# Side-chain changes in a minibinder against a PRD domain-containing protein

One arginine stands out on the target, a PRD domain-containing protein from Erysipelotrichaceae. It sits in a largely helical site and pairs with two acidic side chains of a 77-residue minibinder at once. All structures and binding effects here come from computation, not measurement.

Target sequence: MIYYINVFNIQNIVYCINEEGIMKPLLLERLDILHSAKLIDEEVIAFCNKVVNYFFEQSSEWPQENMEIFITHLAMAASRSKKGEVENSVDAAIIASLKQESVYDEAKGILDSILRLTMIEFPKPEIDLLLIHICNMCKIKKGEFK

Starting binder: SKKAQKKRLKAIKEASKKDAKEIEERVLEIEDAELLKKILKILDSAEKNGNKEKFEDSPLGYDGLKEYVKKKIERNQ

This is the structural model for those sequences.
């Protein structure tokens, strides 16, 4: 099992070096560590690997620090969602403010696309947090804020 | 919009504290020194990225968790 994952990760590392430098391999290694620690299961890591691939298909310019935080959060949120864990609601005013951002449609499109990569049902509070993350990364990529 | 961004970053930070708490709870159960070394790499990355604050509500905190992991690695080698 772990040997097959390592071979797959090597192939992804070569791909990332040719396109996005070292960020993609670092994200995949982080997911492997979370999986090895049994913090996430096979379904979650397969989902998160697809999400990493999706992001780098869209652009080579994602902010590394924010992407690392987002991918870790996504993995933990997916694991919680599988367990049916209840989350506190995100303040509706925060979500309303996101809709005013010029990047909102891009961020929502990315969110919808990554959620289609899994059968895991995320509760609304988790979806809202993912949207905040993605919107923030889109703004940084366009040079608006860190 | 500066106030809106601050609220968004606060929401992300609070969610990260939940992630960190769950990670700490699992780390306290791990005995494998090689796996603990890999987890130490994640903790070091959090420090590099300025994300140590996500562990502030965890029982050990960032520094306590890192020290716990280092000592457990030594004990289990």

That arginine is target Arg80, and its partners are Asp19 and Glu22 on binder helix 1. The same helix reaches target Leu98 and Ile132, while helix 2 lies against target Ile33 and Ala37. Each mutant is made from the best design so far, the incumbent, and its changes carry forward only if it takes that place.

## Lys6 to Thr

Binder Lys6, in helix 1, has no steady target contact. Our model estimates that threonine leaves binding about the same. The pose shifts, but Thr6 finds no partner either, which probably explains the indifference.

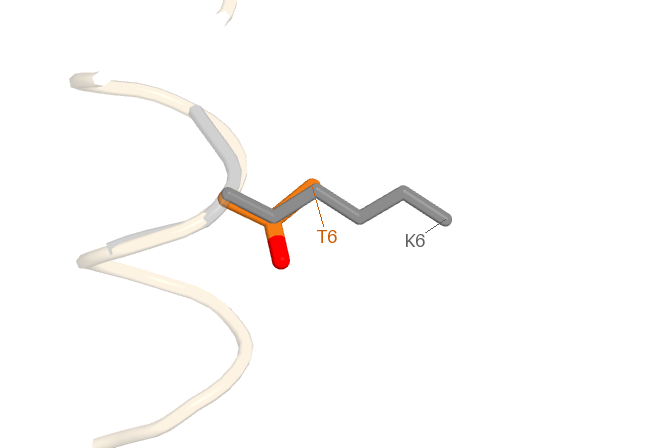
Lys6 to Thr, with the old side chain gray and the new one orange; target residues, blue in other close-ups, are too distant to draw. Throughout, dashed lines are the polar contacts of just the one model drawn; only those that persist from model to model count as bonds in the text.

## Ser1 to Asn

Ser1 sits in the binder's terminal loop without a lasting partner. Putting asparagine there should make binding no different. Asn1 likewise stays unengaged.

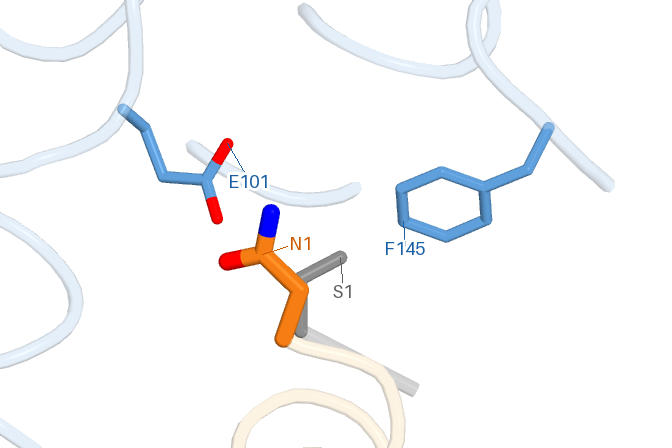
Ser1 to Asn, with target Glu101 and Phe145.

## Leu9 to Gly

Leu9, in binder helix 1, only grazes target Asn136. No effect on affinity is expected from glycine. The graze disappears and binder Gln5 loses its hydrogen bond to Asn136, but binder Lys54 settles against target Ile69, perhaps compensating.

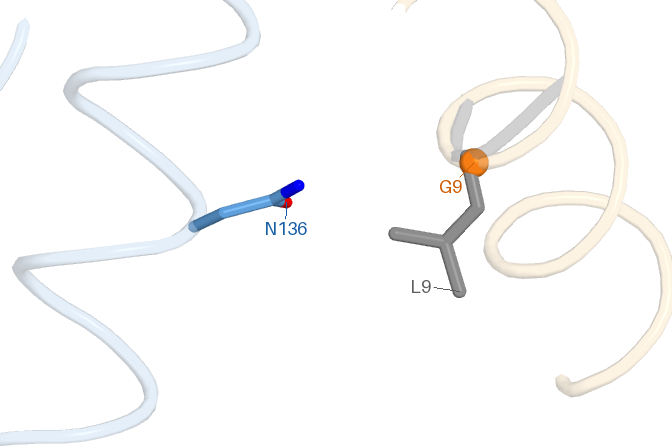
Leu9 to Gly, with target Asn136.

## Ile30 to His and Lys38 to Gln

Binder Ile30, in a loop, rests on target Ala37, and Lys38 of helix 2 lies against target Ile33. The model estimates that the pair greatly diminishes binding. It yields no reliable placement, so new contacts cannot be read. Polar groups may suit this nonpolar patch poorly, though neither change is isolated.

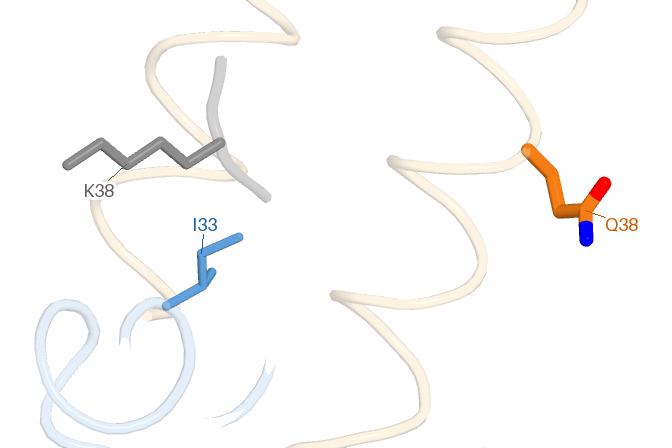
Lys38 to Gln beside target Ile33, with the mutant laid onto the incumbent's pose.

## Lys3 to Trp and Ile42 to Tyr

Binder Lys3, in helix 1, has no steady partner, while Ile42 in helix 2 touches target Ile33. Adding both aromatics should make binding tighter, and this mutant becomes the incumbent. Trp3 stays free, Tyr42 leans on target Arg30, and binder Arg8 picks up target Ile94. A ring against arginine is plausibly favorable, but the credit belongs to the pair.

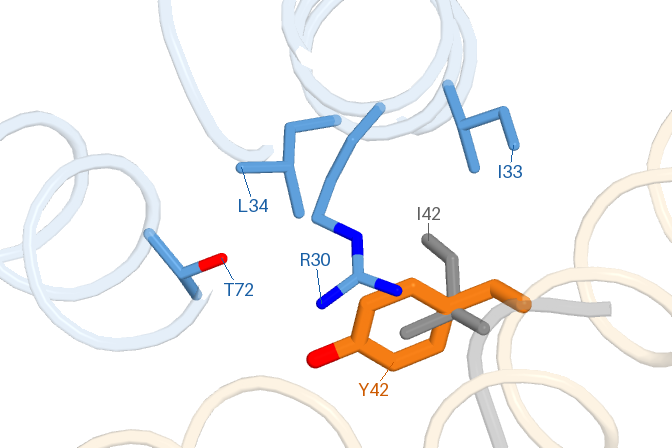
Ile42 to Tyr, with target Arg30, Ile33, Leu34 and Thr72.

## Ser45 to Ala

Ser45, in binder helix 2, hydrogen-bonds to target Arg30. The predicted effect of alanine is negligible. Ala45 bonds to Arg30 through its backbone, so the hydroxyl seems dispensable.

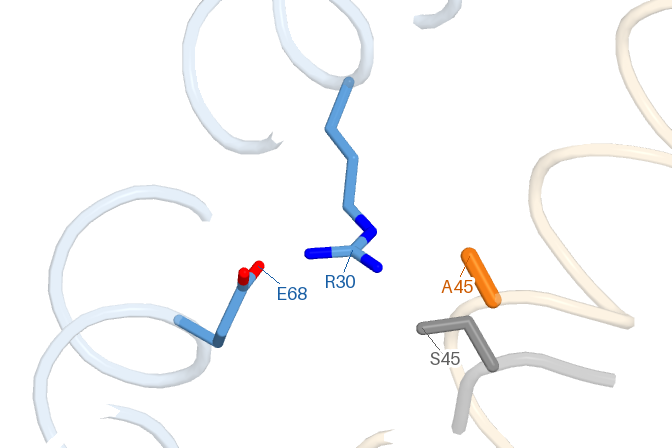
Ser45 to Ala, with target Arg30 and Glu68.

## Leu9 to Gln, Ala15 to Leu, Lys18 to Glu and Arg26 to Tyr

Along binder helix 1, Leu9 brushes target Asn136, Ala15 touches Leu129, and Lys18 pairs with Glu87 near Arg80. Binder Arg26 contacts target Leu39 and bonds to the Ala37 backbone. Our model estimates a large loss of binding, with no dependable pose. Crowding at position 15 or lost polar pairings could be responsible, but the four changes cannot be separated.

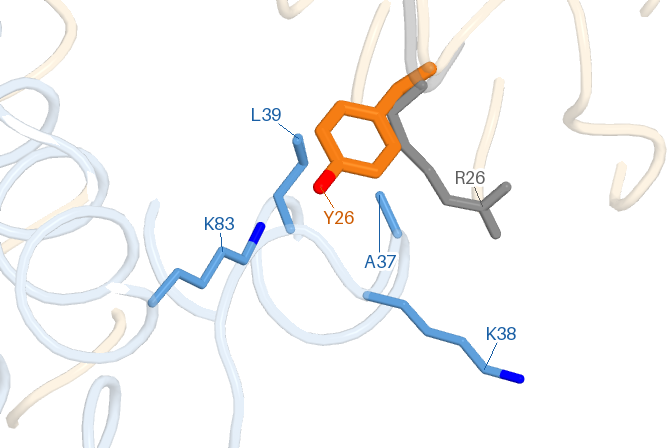
Arg26 to Tyr near target Ala37 and Leu39, with the mutant laid onto the incumbent's pose.

## Asp19 to His and Tyr42 to Asp

Binder Asp19 bridges to target Arg80, hydrogen-bonds to His73 and touches Met76, while binder Tyr42 rests on target Arg30. These changes should make binding far weaker. The model cannot place the mutant with confidence. Removing both a well-connected carboxylate and a large packing surface probably undermines both helices.

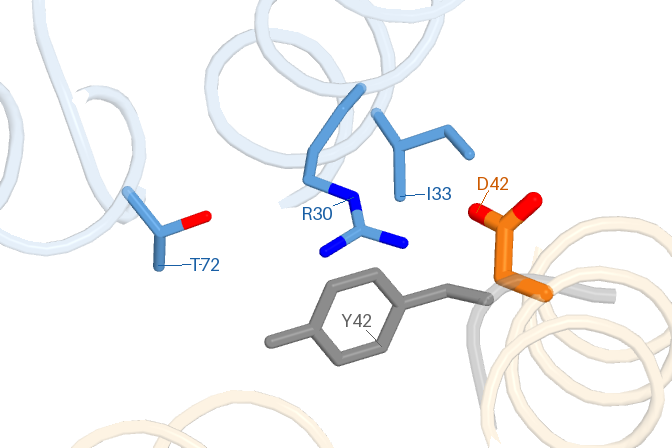
Tyr42 to Asp near target Arg30, Ile33 and Thr72, with the mutant laid onto the incumbent's pose.

## Lys54 to Ala

Lys54, in binder helix 3, just reaches target Thr72. The predicted effect of alanine is beneficial, giving a new incumbent. Ala54 has no steady contact; binder Tyr42 gains target Ile33, and binder Arg8 loses target Ile94. Trimming a long, unpaired charge may let the binder settle, though the contacts do not clearly explain the gain.

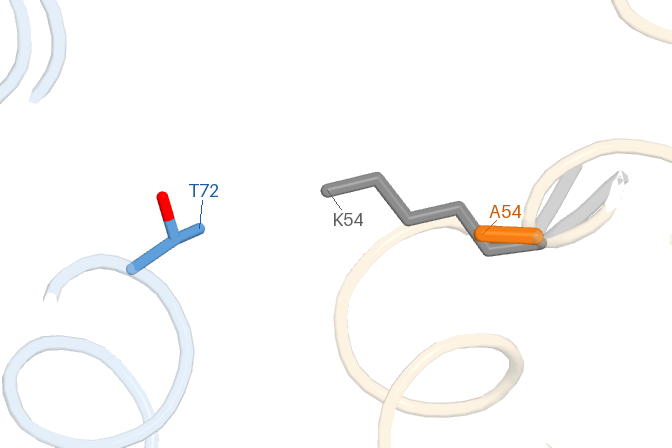
Lys54 to Ala, with target Thr72.

## Lys38 to Glu and Ser45 to Lys

In binder helix 2, Lys38 lies on target Ile33 and Ser45 bonds to target Arg30. The model estimates that the pair diminishes binding. Glu38 scarcely reaches Ile33, and Lys45 trades the hydrogen bond for a salt bridge with target Glu29. That bridge apparently fails to repay the losses.

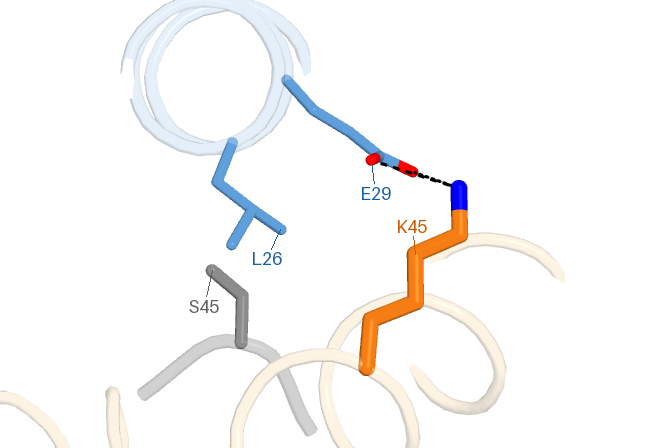
Ser45 to Lys near target Leu26 and Glu29, with the old binder laid onto the new pose.

## Arg8 to Glu and Ala11 to Leu

Arg8, in binder helix 1, bonds to target Ser97, pairs with Glu101 and touches Leu98 and Ile132, but sits near the like-charged Lys139. Binder Ala11 skims target Leu129 and Ile132. Making both changes should leave binding much the same. Glu8 keeps the Leu98 and Ile132 contacts and now pairs with Lys139 while facing Glu101; Leu11 reaches target Ile94. Either charge at position 8 meets one attraction and one repulsion, which may even out.

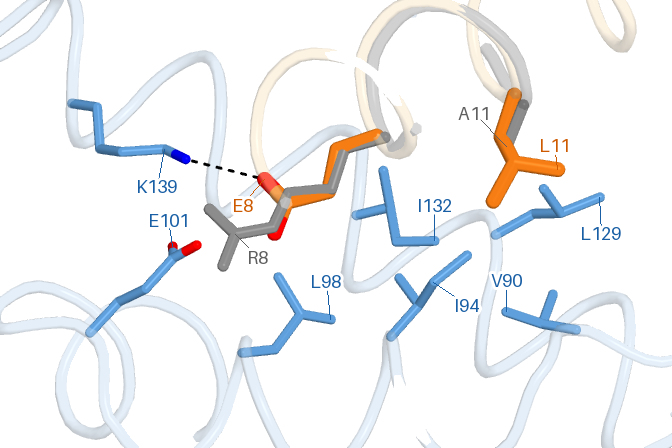
Arg8 to Glu and Ala11 to Leu, with target Ile94, Leu98, Glu101 and Lys139.

## Gln5 to Ser

Gln5, in binder helix 1, bonds to target Asn136 and touches Phe145. No affinity change is expected from serine. Ser5 merely brushes target Lys139, suggesting that the lost contacts contribute little.

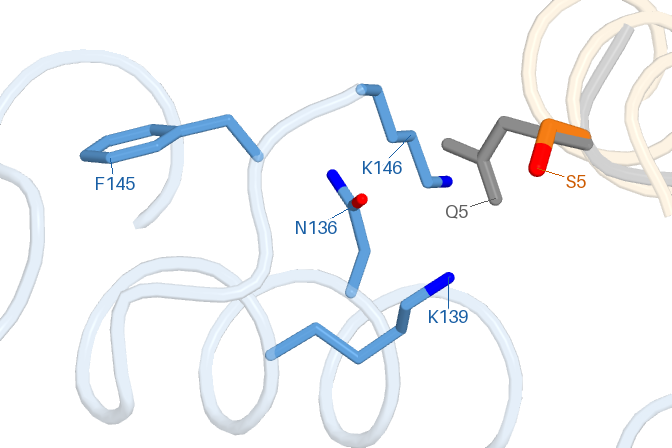
Gln5 to Ser, with target Asn136, Lys139 and Phe145.

## Trp3 to Leu, Gln5 to Asn, Arg8 to Ile and Asp19 to His

In binder helix 1, Trp3 is free, Gln5 meets target Asn136 and Phe145, Arg8 holds its network around Ser97, and Asp19 engages His73, Met76 and Arg80. Our model estimates weaker binding for this set.

Leu3 stays free, Asn5 bonds to target Lys139, and Ile8 contacts target Leu98 and Asn136. His19 keeps its packing but loses both hydrogen bond and salt bridge. Both His19 mutants fare poorly, making it the likeliest cause, although it never appears alone.

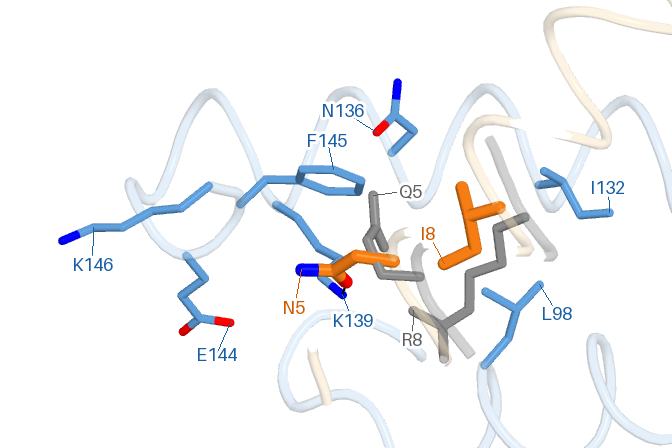
Arg8 to Ile and Gln5 to Asn, with target Leu98, Asn136, Lys139 and Phe145.

## Tyr42 to Ile and Asn49 to Leu

In binder helix 2, Tyr42 covers target Arg30 and Ile33, while Asn49 touches target Glu65 and bonds to Glu68. The computed effect on affinity is neutral. Ile42 keeps both partners and Leu49 lies against both glutamates, so neither the ring nor the hydrogen bond looks essential.

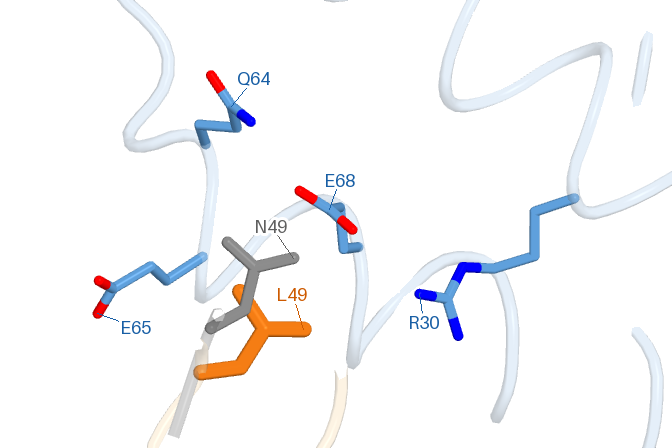
Asn49 to Leu, with target Arg30, Gln64, Glu65 and Glu68.

## Ile12 to Val

Ile12, in binder helix 1, sits against target Ile132 and His133. The model estimates that valine leaves binding essentially unchanged. Val12 retains both contacts, so a smaller branched side chain seems sufficient.

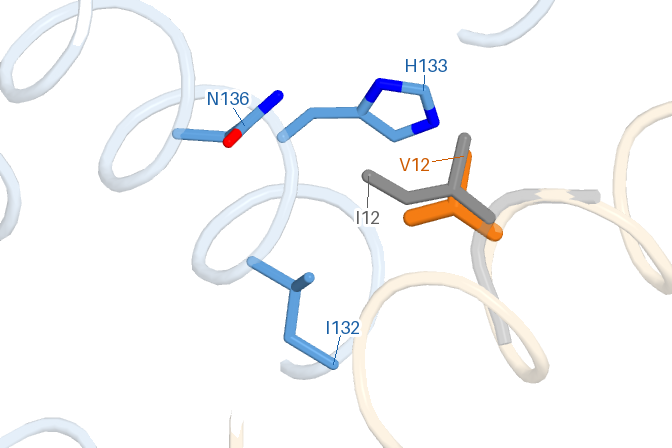
Ile12 to Val, with target Ile132, His133 and Asn136.

## Leu9 to Ile and Glu22 to Asp

Binder Leu9 grazes target Asn136, while Glu22 lies on target Met76 and pairs with Arg80. These conservative changes should make binding no different. Ile9 finds target Phe145, and Asp22 loses packing but keeps the salt bridge. Charge may matter more than reach here.

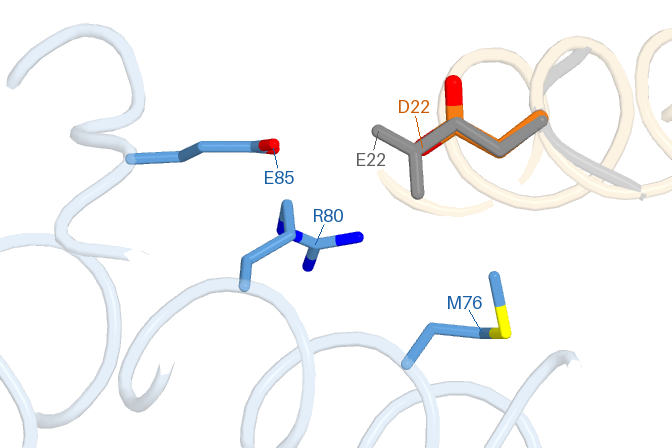
Glu22 to Asp, with target Met76, Arg80 and Glu85.

## Arg8 to Ile, Arg26 to Gln, Tyr42 to Ile and Ser58 to Thr

Binder Arg8 engages target Ser97 and Glu101 near Lys139, Arg26 holds target Ala37 and Leu39, and Tyr42 covers target Arg30 and Ile33. Ser58, in a binder loop, has no steady partner. The predicted effect is beneficial, and this mutant becomes the incumbent.

Ile8 nestles against target Leu98 and Asn136, and binder Ile12 also gains Asn136. Gln26 preserves the bond to the Ala37 backbone, Ile42 touches Ile33, and Thr58 stays free. Nonpolar packing without repulsion from Lys139 may help, but Ile8 also appears in a losing mutant, and no single change can claim the gain.

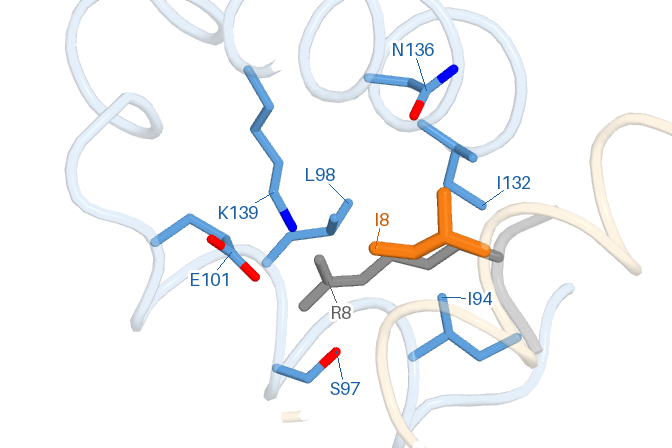
Arg8 to Ile, with target Ser97, Leu98, Glu101, Asn136 and Lys139.

## Gln5 to Asn and Leu35 to Ile

Binder Gln5 now bonds to target Asn136 and Lys139 and touches Phe145; Leu35, in helix 2, rests on target Ser36 and Ala37. Our model estimates no real change in binding. Asn5 loses only Asn136 and Ile35 keeps both partners, consistent with similar side chains doing similar work.

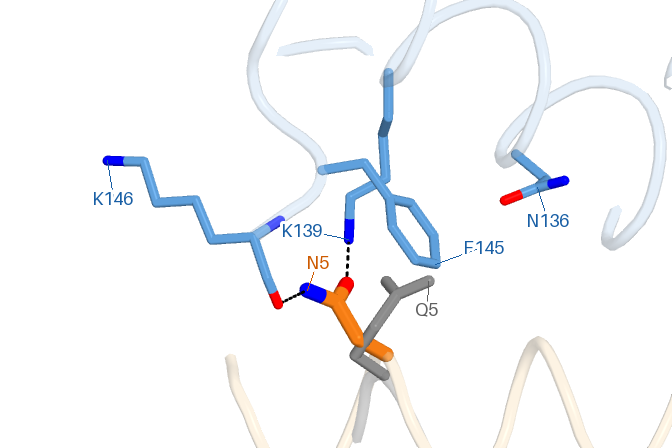
Gln5 to Asn, with target Asn136, Lys139 and Phe145.

## Glu22 to Trp and Ile42 to Phe

Binder Glu22 pairs with target Arg80, and Ile42 contacts target Ile33. Adding these two rings should make binding weaker. Trp22 spreads over target Met76, Ser79, Arg80 and Lys83 and bonds to Glu85, while Phe42 adds target Leu34. Yet the salt bridge is gone, binder Ile23 leaves target Leu39, and binder Gln26 and Ile30 lose their holds on Ala37. The bulk seems to buy new contacts by disturbing established ones.

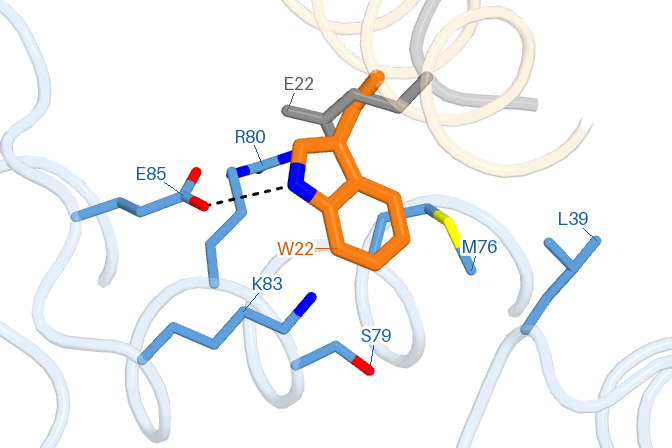
Glu22 to Trp, with target Met76, Ser79, Arg80, Lys83 and Glu85.

## The resulting binder

The best design carries Lys3 to Trp, Arg8 to Ile, Arg26 to Gln, Lys54 to Ala and Ser58 to Thr, with position 42 back at isoleucine. It is predicted to bind far better than the start, through a confidently modelled interface.

Final binder: SKWAQKKILKAIKEASKKDAKEIEEQVLEIEDAELLKKILKILDSAEKNGNKEAFEDTPLGYDGLKEYVKKKIERNQ

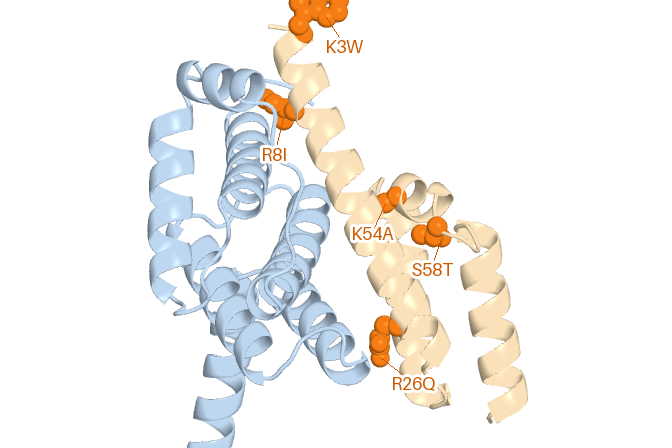
The final complex, with the target pale blue, the binder pale orange and side chains that differ from the start as orange spheres.

## What this target wants

The predictions favor acids facing target Arg80: aspartate at binder position 19, which also bonds to His73, and either glutamate or aspartate at 22. Around them they favor aliphatic packing, with binder Ile8 on target Leu98, isoleucine or valine at 12 on Ile132, and binder Ile23, Ile30, Leu35 and Ile42 over the target's stretch from Ile33 to Leu39. Tyrosine also serves at 42. Arginine or glutamine at 26 can bond to the target's Ala37 backbone, and alanine is preferred to lysine at 54.

Binder positions 1, 5, 6 and 9 appear forgiving. The predictions disfavor combinations that remove either acid, put aspartate at 42, replace Ile30 or Lys38, or add bulk at 15 and 26 while reversing the charge at 18. Each of those warnings comes from changes made together, so the individual culprits remain uncertain.